An arginine, its long charged side chain reaching out from a strand, is the most distinctive residue of the site studied here. It belongs to the target, a peptidyl-prolyl cis-trans isomerase from Phycisphaerae, and the binder is a nanobody of 115 residues. Every structure and every effect on binding described here comes from computation, and none has been measured.

The target sequence is: METAVAYPQAIIETDKGTITVELWDDVAPNHVKNMLDLGAKGFYDGLGFHRILDNFVIQGGCPNTKEGANGMPGTGGPGYNVNAEFNDKQHEEGVLSMARSADPNSAGSQFFICLSRGGCQHLDGEYTAFGKVIDGMDVVEAIAGVKKDGNGFPEGEMPRMTGGIKAVETA

The starting nanobody is: QVQLVESGGGLVQAGGSLRLSCAASGFTFRFLDMYWYRQAPGKEREWVAAIIVLSDTEEYADSVKGRFTISRDNAKNTVYLQMNSLKPEDTAVYYCYVKAGRDYWGQGTQVTVSA

This is the structural model for those sequences.
Amino acid sequence: METAVAYPQAIIETDKGTITVELWDDVAPNHVKNMLDLGAKGFYDGLGFHRILDNFVIQGGCPNTKEGANGMPGTGGPGYNVNAEFNDKQHEEGVLSMARSADPNSAGSQFFICLSRGGCQHLDGEYTAFGKVIDGMDVVEAIAGVKKDGNGFPEGEMPRMTGGIKAVETA
Amino acid sequence: QVQLVESGGGLVQAGGSLRLSCAASGFTFRFLDMYWYRQAPGKEREWVAAIIVLSDTEEYADSVKGRFTISRDNAKNTVYLQMNSLKPEDTAVYYCYVKAGRDYWGQGTQVTVSA
């Protein structure tokens, strides 16, 4: 008899609503720990989704998106890197995955949520998938629907994680 | 199917410039990370430059930083490598590269920099 694996969960509290995610700590334990540790410190409080690419991703979690920051959005991180944890999870709609530079071991704090399988399937095995949306995909779509420029930067008010990212108490 | 075709290589004197092109087809070009690698005779293939979509950055190996510029034209499905201030140690076959489910390499274009 096989028992179900219970994944940790988190909520992403945004100005457009709440997103609930499960986090795959069996395949990406360091990425899961990183998100939850940064969330517990308030690192994500007020950070925005600065890059929104139709049929591809919403991307956020850069500290340079915080109101009053001096750096360019997209260029920041937590001051350290998280090594790749590539795995067999497919980048399907609602999957959480980690942004990184050309170095596969350069993830920091920036993450993205996939908007479609067709747009994201080329990311499989190249980016660390570490969770998925289990409630609030309508909130993700609301964030994706904002007006943005040709490079995906929001033209109006940037959607923000106004309440940050918080672990859900485990059952 | 993804297909990558490099062009623009040739022979140039040290201090000169070349512009390489890589035409890509068979996928949604604007979502792809695009890379340039090179391989000198007797050496292993090494990374040169990348455009990373999710970080929205152009990135370079230290050996070419400040001399080479990667860029893309989404309307033409083409990535470029502008190579300035070329040195004899830049002599290599240059390849464009994409991973999209599998590895896709172009056939390469030879760059030879004479002293």

Residues are numbered sequentially along each chain, without an antibody numbering scheme. Each step makes one mutation in the working design, the best nanobody so far, and is judged against it.

What happens with F31L, in CDR1? The binder's Phe31 rests against Asn55, Phe56 and Gly119 of the target, while its backbone forms a hydrogen bond with the target's His122.

The mutation is predicted to be very harmful, and Phe31 stays. With leucine here, the model cannot place the nanobody reliably, so there are no new contacts to interpret. Leucine is hydrophobic too, but it is smaller and lacks a flat face. A broad aromatic ring probably covers the surface around Phe56 better.

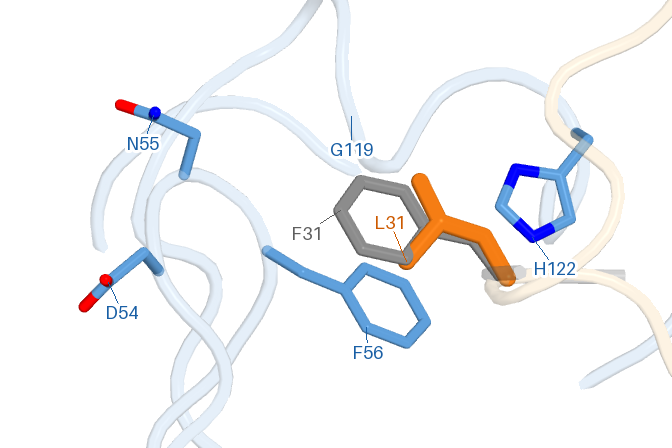
F31L is shown near the target's Asn55, Phe56, Gly119 and His122, with the old side chain in gray, the new one in orange and target residues in blue. Each close-up shows one of several predicted models, with close polar atoms joined by dashes; the text follows the consensus of the predictions, so the two can differ.

How does the model respond to I52L, in CDR2? The binder's Ile52 lies against Ser101 and Ala102, on a loop of the target.

Computed binding goes down, so isoleucine is kept. The variant has no dependable bound arrangement. The two side chains have the same size and similar chemistry, but isoleucine branches closer to the backbone. That suggests shape matters here, either for fitting the target loop or for supporting CDR2.

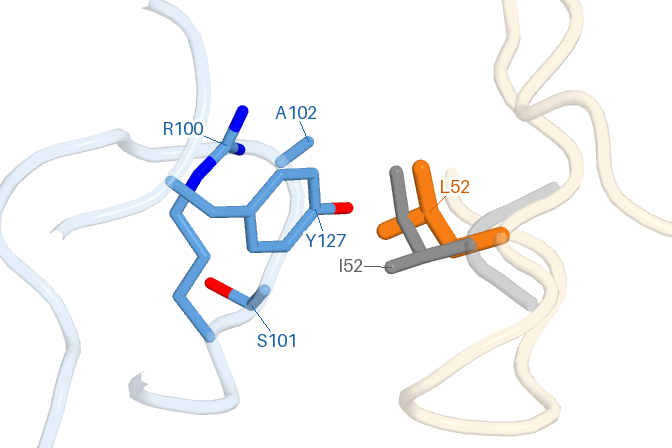
I52L is shown beside the target's Arg100, Ser101, Ala102 and Tyr127.

What does L54Y do, further along CDR2? The binder's Leu54 sits among the target's Phe56, Val57, Gln59, Phe112 and Tyr127, and its backbone is hydrogen-bonded to Gln59.

This variant is far less likely to bind, by the model, and is set aside. Its position on the target becomes uncertain. The residues around Leu54 form a largely hydrophobic pocket, and tyrosine probably asks too much of it, needing both room for a rigid ring and a partner for its hydroxyl.

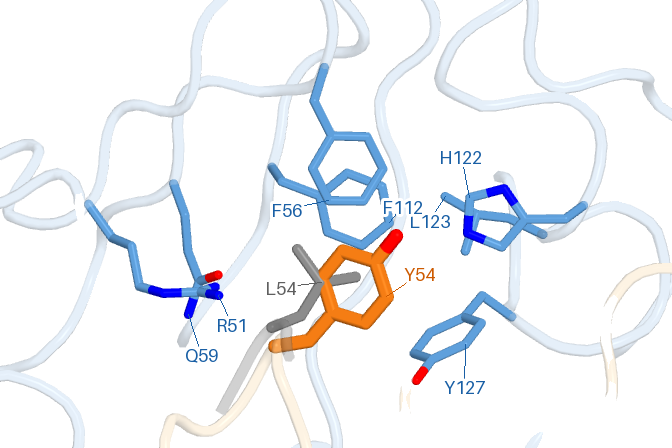
L54Y is shown among target residues including Phe56, Gln59, Phe112 and Tyr127.

What follows from R30G, in CDR1? The binder's Arg30 only grazes the target's Asp54.

The change is predicted to impair binding, and the arginine remains. Gly30 has no lasting contact with the target, and the binder's Ala100 stops resting on the target's His122. Arginine may offer a loose attraction to the acidic Asp54, or glycine may make CDR1 too flexible. Either would explain how a residue with so little direct contact can matter.

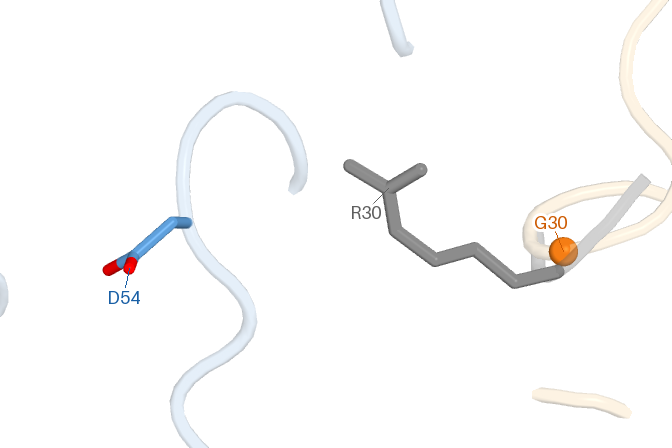
R30G is shown with the target's Asp54.

How does I52W fare? It puts the largest aromatic side chain where the binder's Ile52 meets the target's Ser101 and Ala102.

Computed binding falls sharply, and the working design is unchanged. The model finds no convincing way to dock this variant. Together with the leucine result, this points to a space that suits a compact, branched side chain and offers little room for extra bulk.

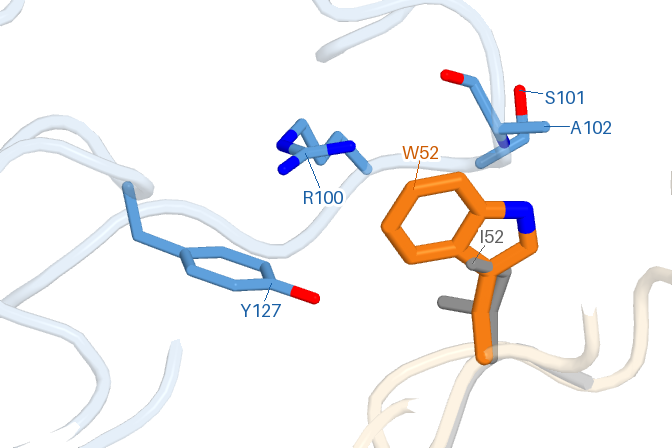
I52W is shown next to the target's Arg100, Ser101, Ala102 and Tyr127.

What is the effect of E59A, in CDR2? The binder's Glu59 lies along the target's Ser101 and Ala102 and forms a hydrogen bond with the backbone of Ala102.

The mutation is predicted to be harmful and is dropped. Ala59 just brushes Ala102, and the hydrogen bond is gone. The binder's Ser55 gains a bond to the backbone of the target's Arg100, but this does not appear to compensate. Glutamate probably suits the position because it is long enough to reach the loop and can accept a hydrogen bond there.

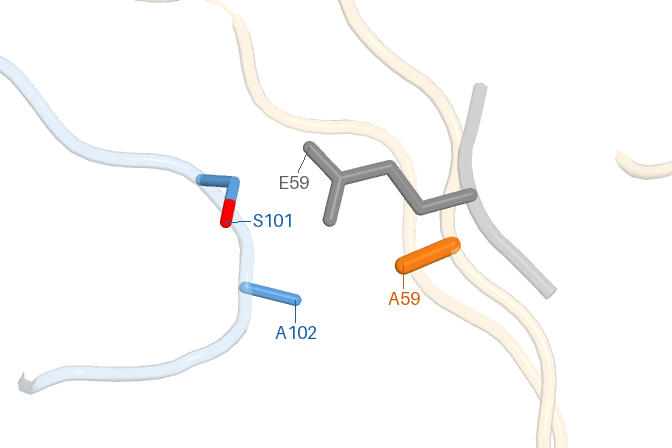
E59A is shown facing the target's Ser101 and Ala102.

What comes of L32H, in CDR1? The binder's Leu32 leans on His122, which sits in a helix of the target.

It is predicted to improve binding, and His32 enters the working design. The new ring stays against His122 and adds a hydrogen bond to it. Elsewhere, the binder's Leu54 loses contact with the target's Val57, its Asp56 loses a salt bridge to Arg51, and its Ala100 draws back from His122. The gain despite these losses suggests that a polar ring is a better partner than leucine for the target's histidine.

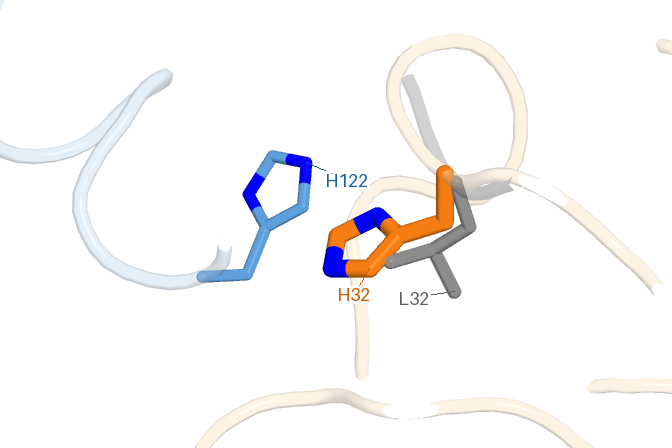
L32H is shown with the target's His122.

How is V53W received, in CDR2? The binder's Val53 meets the target through its backbone, which is hydrogen-bonded to Arg51.

The model makes this variant much less likely to bind, so valine stays. No trustworthy complex emerges. Although the hydrogen bond comes from the backbone, the side chain still has to fit. A bulky tryptophan could push this stretch of CDR2 out of place, along with the neighboring Leu54.

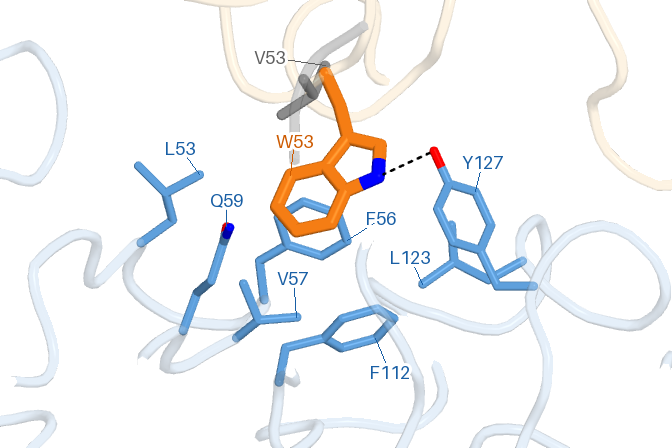
V53W is shown among target residues including Leu53, Phe56, Val57, Gln59 and Phe112.

What difference does F31Y make? It adds a hydroxyl to the binder's Phe31, whose ring touches the target's Asn55, Phe56 and Gly119 and whose backbone bonds to His122.

Computed binding declines, and phenylalanine is retained. Tyr31 keeps the Phe56 contact and the bond to His122, and it gains a hydrogen bond to the backbone of the target's Asp54. However, it no longer rests on Asn55 or Gly119. Both replacements at this position are consistent with a need for close fit by a plain aromatic ring, which an extra hydrogen bond does not seem to replace.

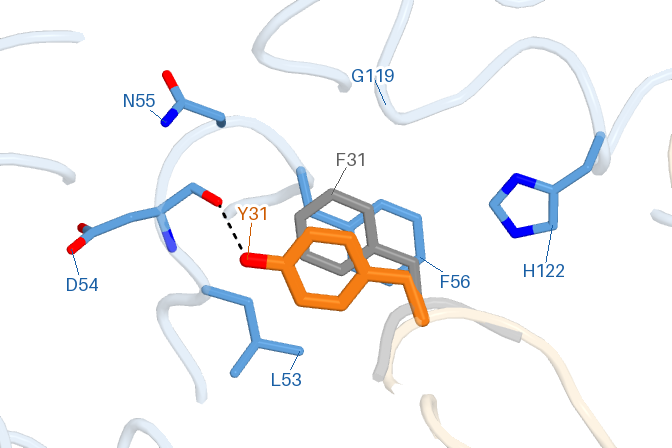
F31Y is shown near target residues including Asp54, Asn55, Phe56, Gly119 and His122.

Where does V53H lead? It brings a small polar ring to the binder's Val53, whose backbone bonds to the target's Arg51.

The mutation is predicted to impair binding severely and is not kept. As with tryptophan, the model cannot settle on a placement. The two rings differ in polarity, but both are larger than valine and lack its branching near the backbone. Size or loop shape is therefore the likelier shared problem.

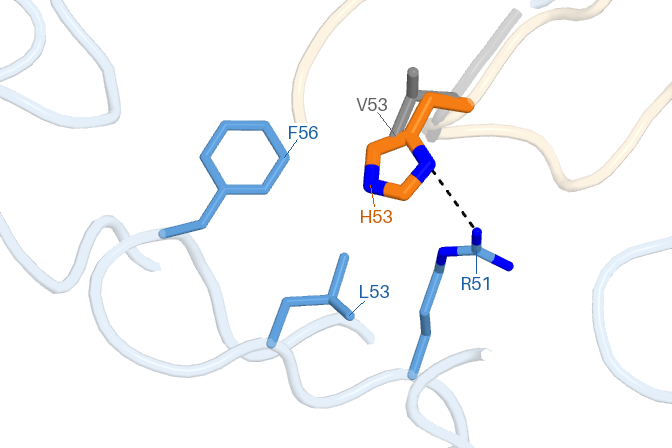
V53H is shown beside the target's Arg51, Leu53 and Phe56.

What does the model make of L54R? In the working design, the binder's Leu54 touches the target's Phe56, Gln59, Phe112 and Tyr127 and keeps its backbone bond to Gln59.

Computed binding drops steeply, so leucine remains. The bound arrangement is again too uncertain to read. Arginine would carry a positive charge into a hydrophobic pocket near the target's own Arg51. Like tyrosine, it is longer and more polar than leucine, which suggests the pocket prefers a nonpolar occupant of moderate size.

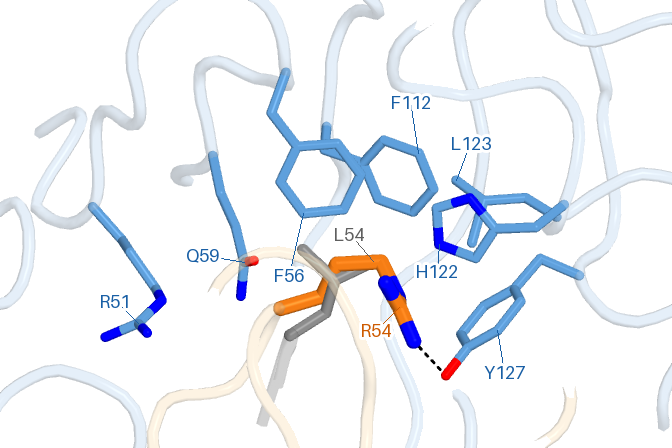
L54R is shown among target residues including Arg51, Phe56, Gln59, Phe112 and Tyr127.

How does I52Y turn out? Here a hydroxyl-bearing ring replaces the binder's Ile52, which lies against the target's Ser101 and Ala102.

It is predicted to be strongly harmful, and Ile52 is kept. Tyr52 touches both target residues and even forms a hydrogen bond with the backbone of Ala102. But the nanobody shifts on the target, and its Asp56 no longer lies against Arg51. The ring seems to fit only by displacing the binder, in keeping with a position that favors isoleucine's shape over leucine, tryptophan or tyrosine.

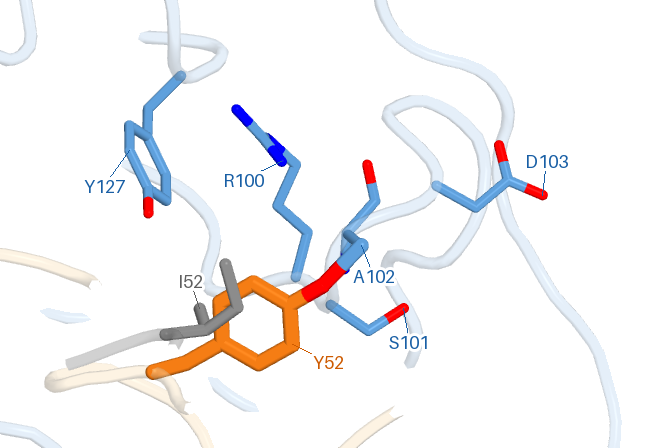
I52Y is shown along the target's Arg100, Ser101, Ala102 and Asp103, with Tyr127 also drawn.

What happens with A100D, in CDR3? The binder's Ala100 now makes only glancing contact with the target's His122.

This mutation is predicted to be helpful, and Asp100 joins His32 in the working design. The aspartate forms a hydrogen bond with the target's Gln121, next to His122 in the helix. A short carboxylate can accept a bond from a glutamine amide, and it probably helps by adding this link where alanine contributed little.

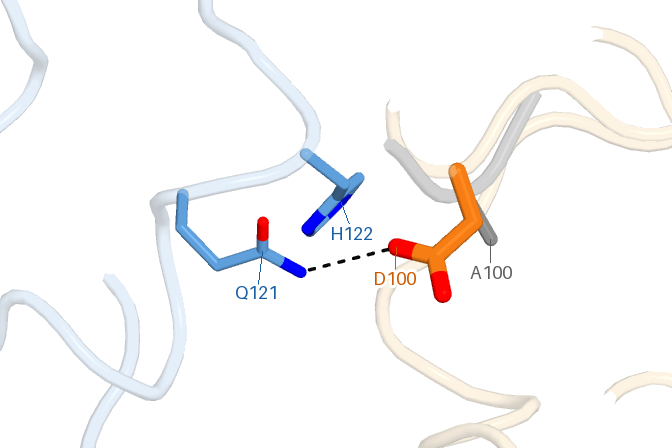
A100D is shown with the target's Gln121 and His122.

What results from D56N, in CDR2? The binder's Asp56 rests against the target's Arg51 and is hydrogen-bonded to its Asn151.

Computed binding goes up, and Asn56 is carried forward. It stays against Arg51 but loses the bond to Asn151, while the binder's Leu54 loses contact with the target's Tyr127. These contacts do not explain the gain. One possibility is that, with the salt bridge to Arg51 already gone, a neutral amide costs less to shield from water than a charged carboxylate.

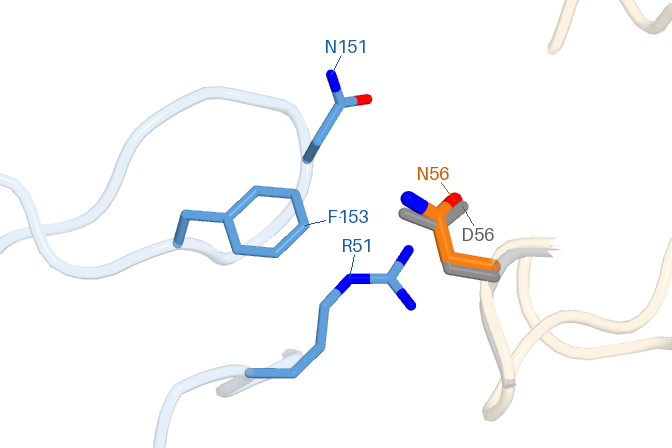
D56N is shown near the target's Arg51, Asn151 and Phe153.

What is the consequence of Y35A, in CDR1? The binder's Tyr35 has only a faint contact with the target's Arg100.

The variant is less likely to bind, by the model, so tyrosine stays. Ala35 makes no sustained contact with the target, although the binder's Leu54 regains its contact with Tyr127. The contacts alone hardly account for the decline. The tyrosine ring may support the nanobody's binding surface from within.

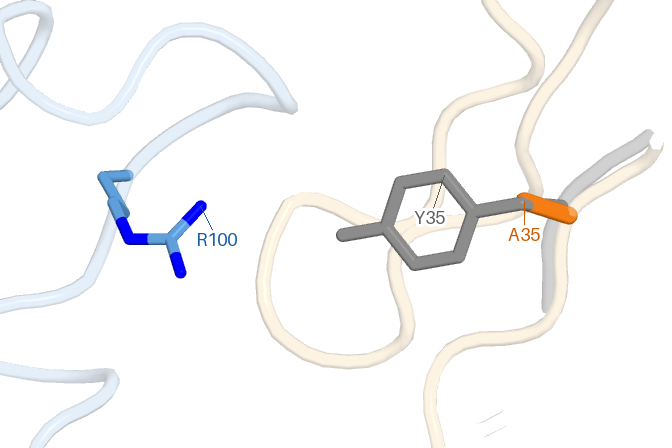
Y35A is shown with the target's Arg100.

The best design overall carries L32H, A100D and D56N. It is far more likely to bind than the starting nanobody, by the model, and its interface is predicted with confidence. In this complex His32 still rests on the target's His122, though the hydrogen bond between them no longer appears.

Its sequence is: QVQLVESGGGLVQAGGSLRLSCAASGFTFRFHDMYWYRQAPGKEREWVAAIIVLSNTEEYADSVKGRFTISRDNAKNTVYLQMNSLKPEDTAVYYCYVKDGRDYWGQGTQVTVSA

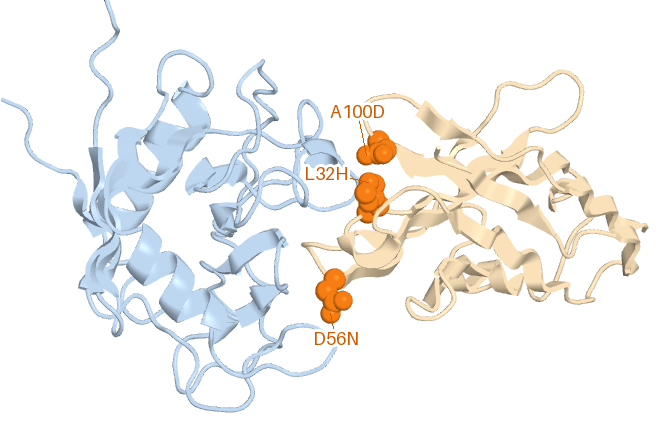
The whole final complex is shown with the target in pale blue, the binder in pale orange and the side chains that differ from the start as orange spheres.

For this target, the predictions favor a closely fitted hydrophobic center. The binder's Leu54 occupies the pocket formed by the target's Phe56, Gln59 and Phe112, and the plain aromatic ring of its Phe31 covers Asn55, Phe56 and Gly119. Compact, branched side chains are preferred at binder positions 52 and 53, with Ile52 against the target's Ser101 and Ala102 and the Val53 backbone bonded to Arg51.

Around that center, the predictions favor polar partners: the binder's His32 against the target's His122, Asp100 reaching Gln121, Glu59 reaching the Ala102 backbone, and a neutral Asn56 beside Arg51. The binder's Asp33 also bonds to the target's Tyr127, and its Lys99 forms a salt bridge with Glu126, though neither was varied. The changes to avoid are rings at binder positions 52 to 54, a positive charge in the pocket, and even close substitutes for Phe31 or Ile52. Trimming Arg30, Tyr35 or Glu59 is also predicted to impair binding, so a residue that hardly meets the target is not necessarily free to remove.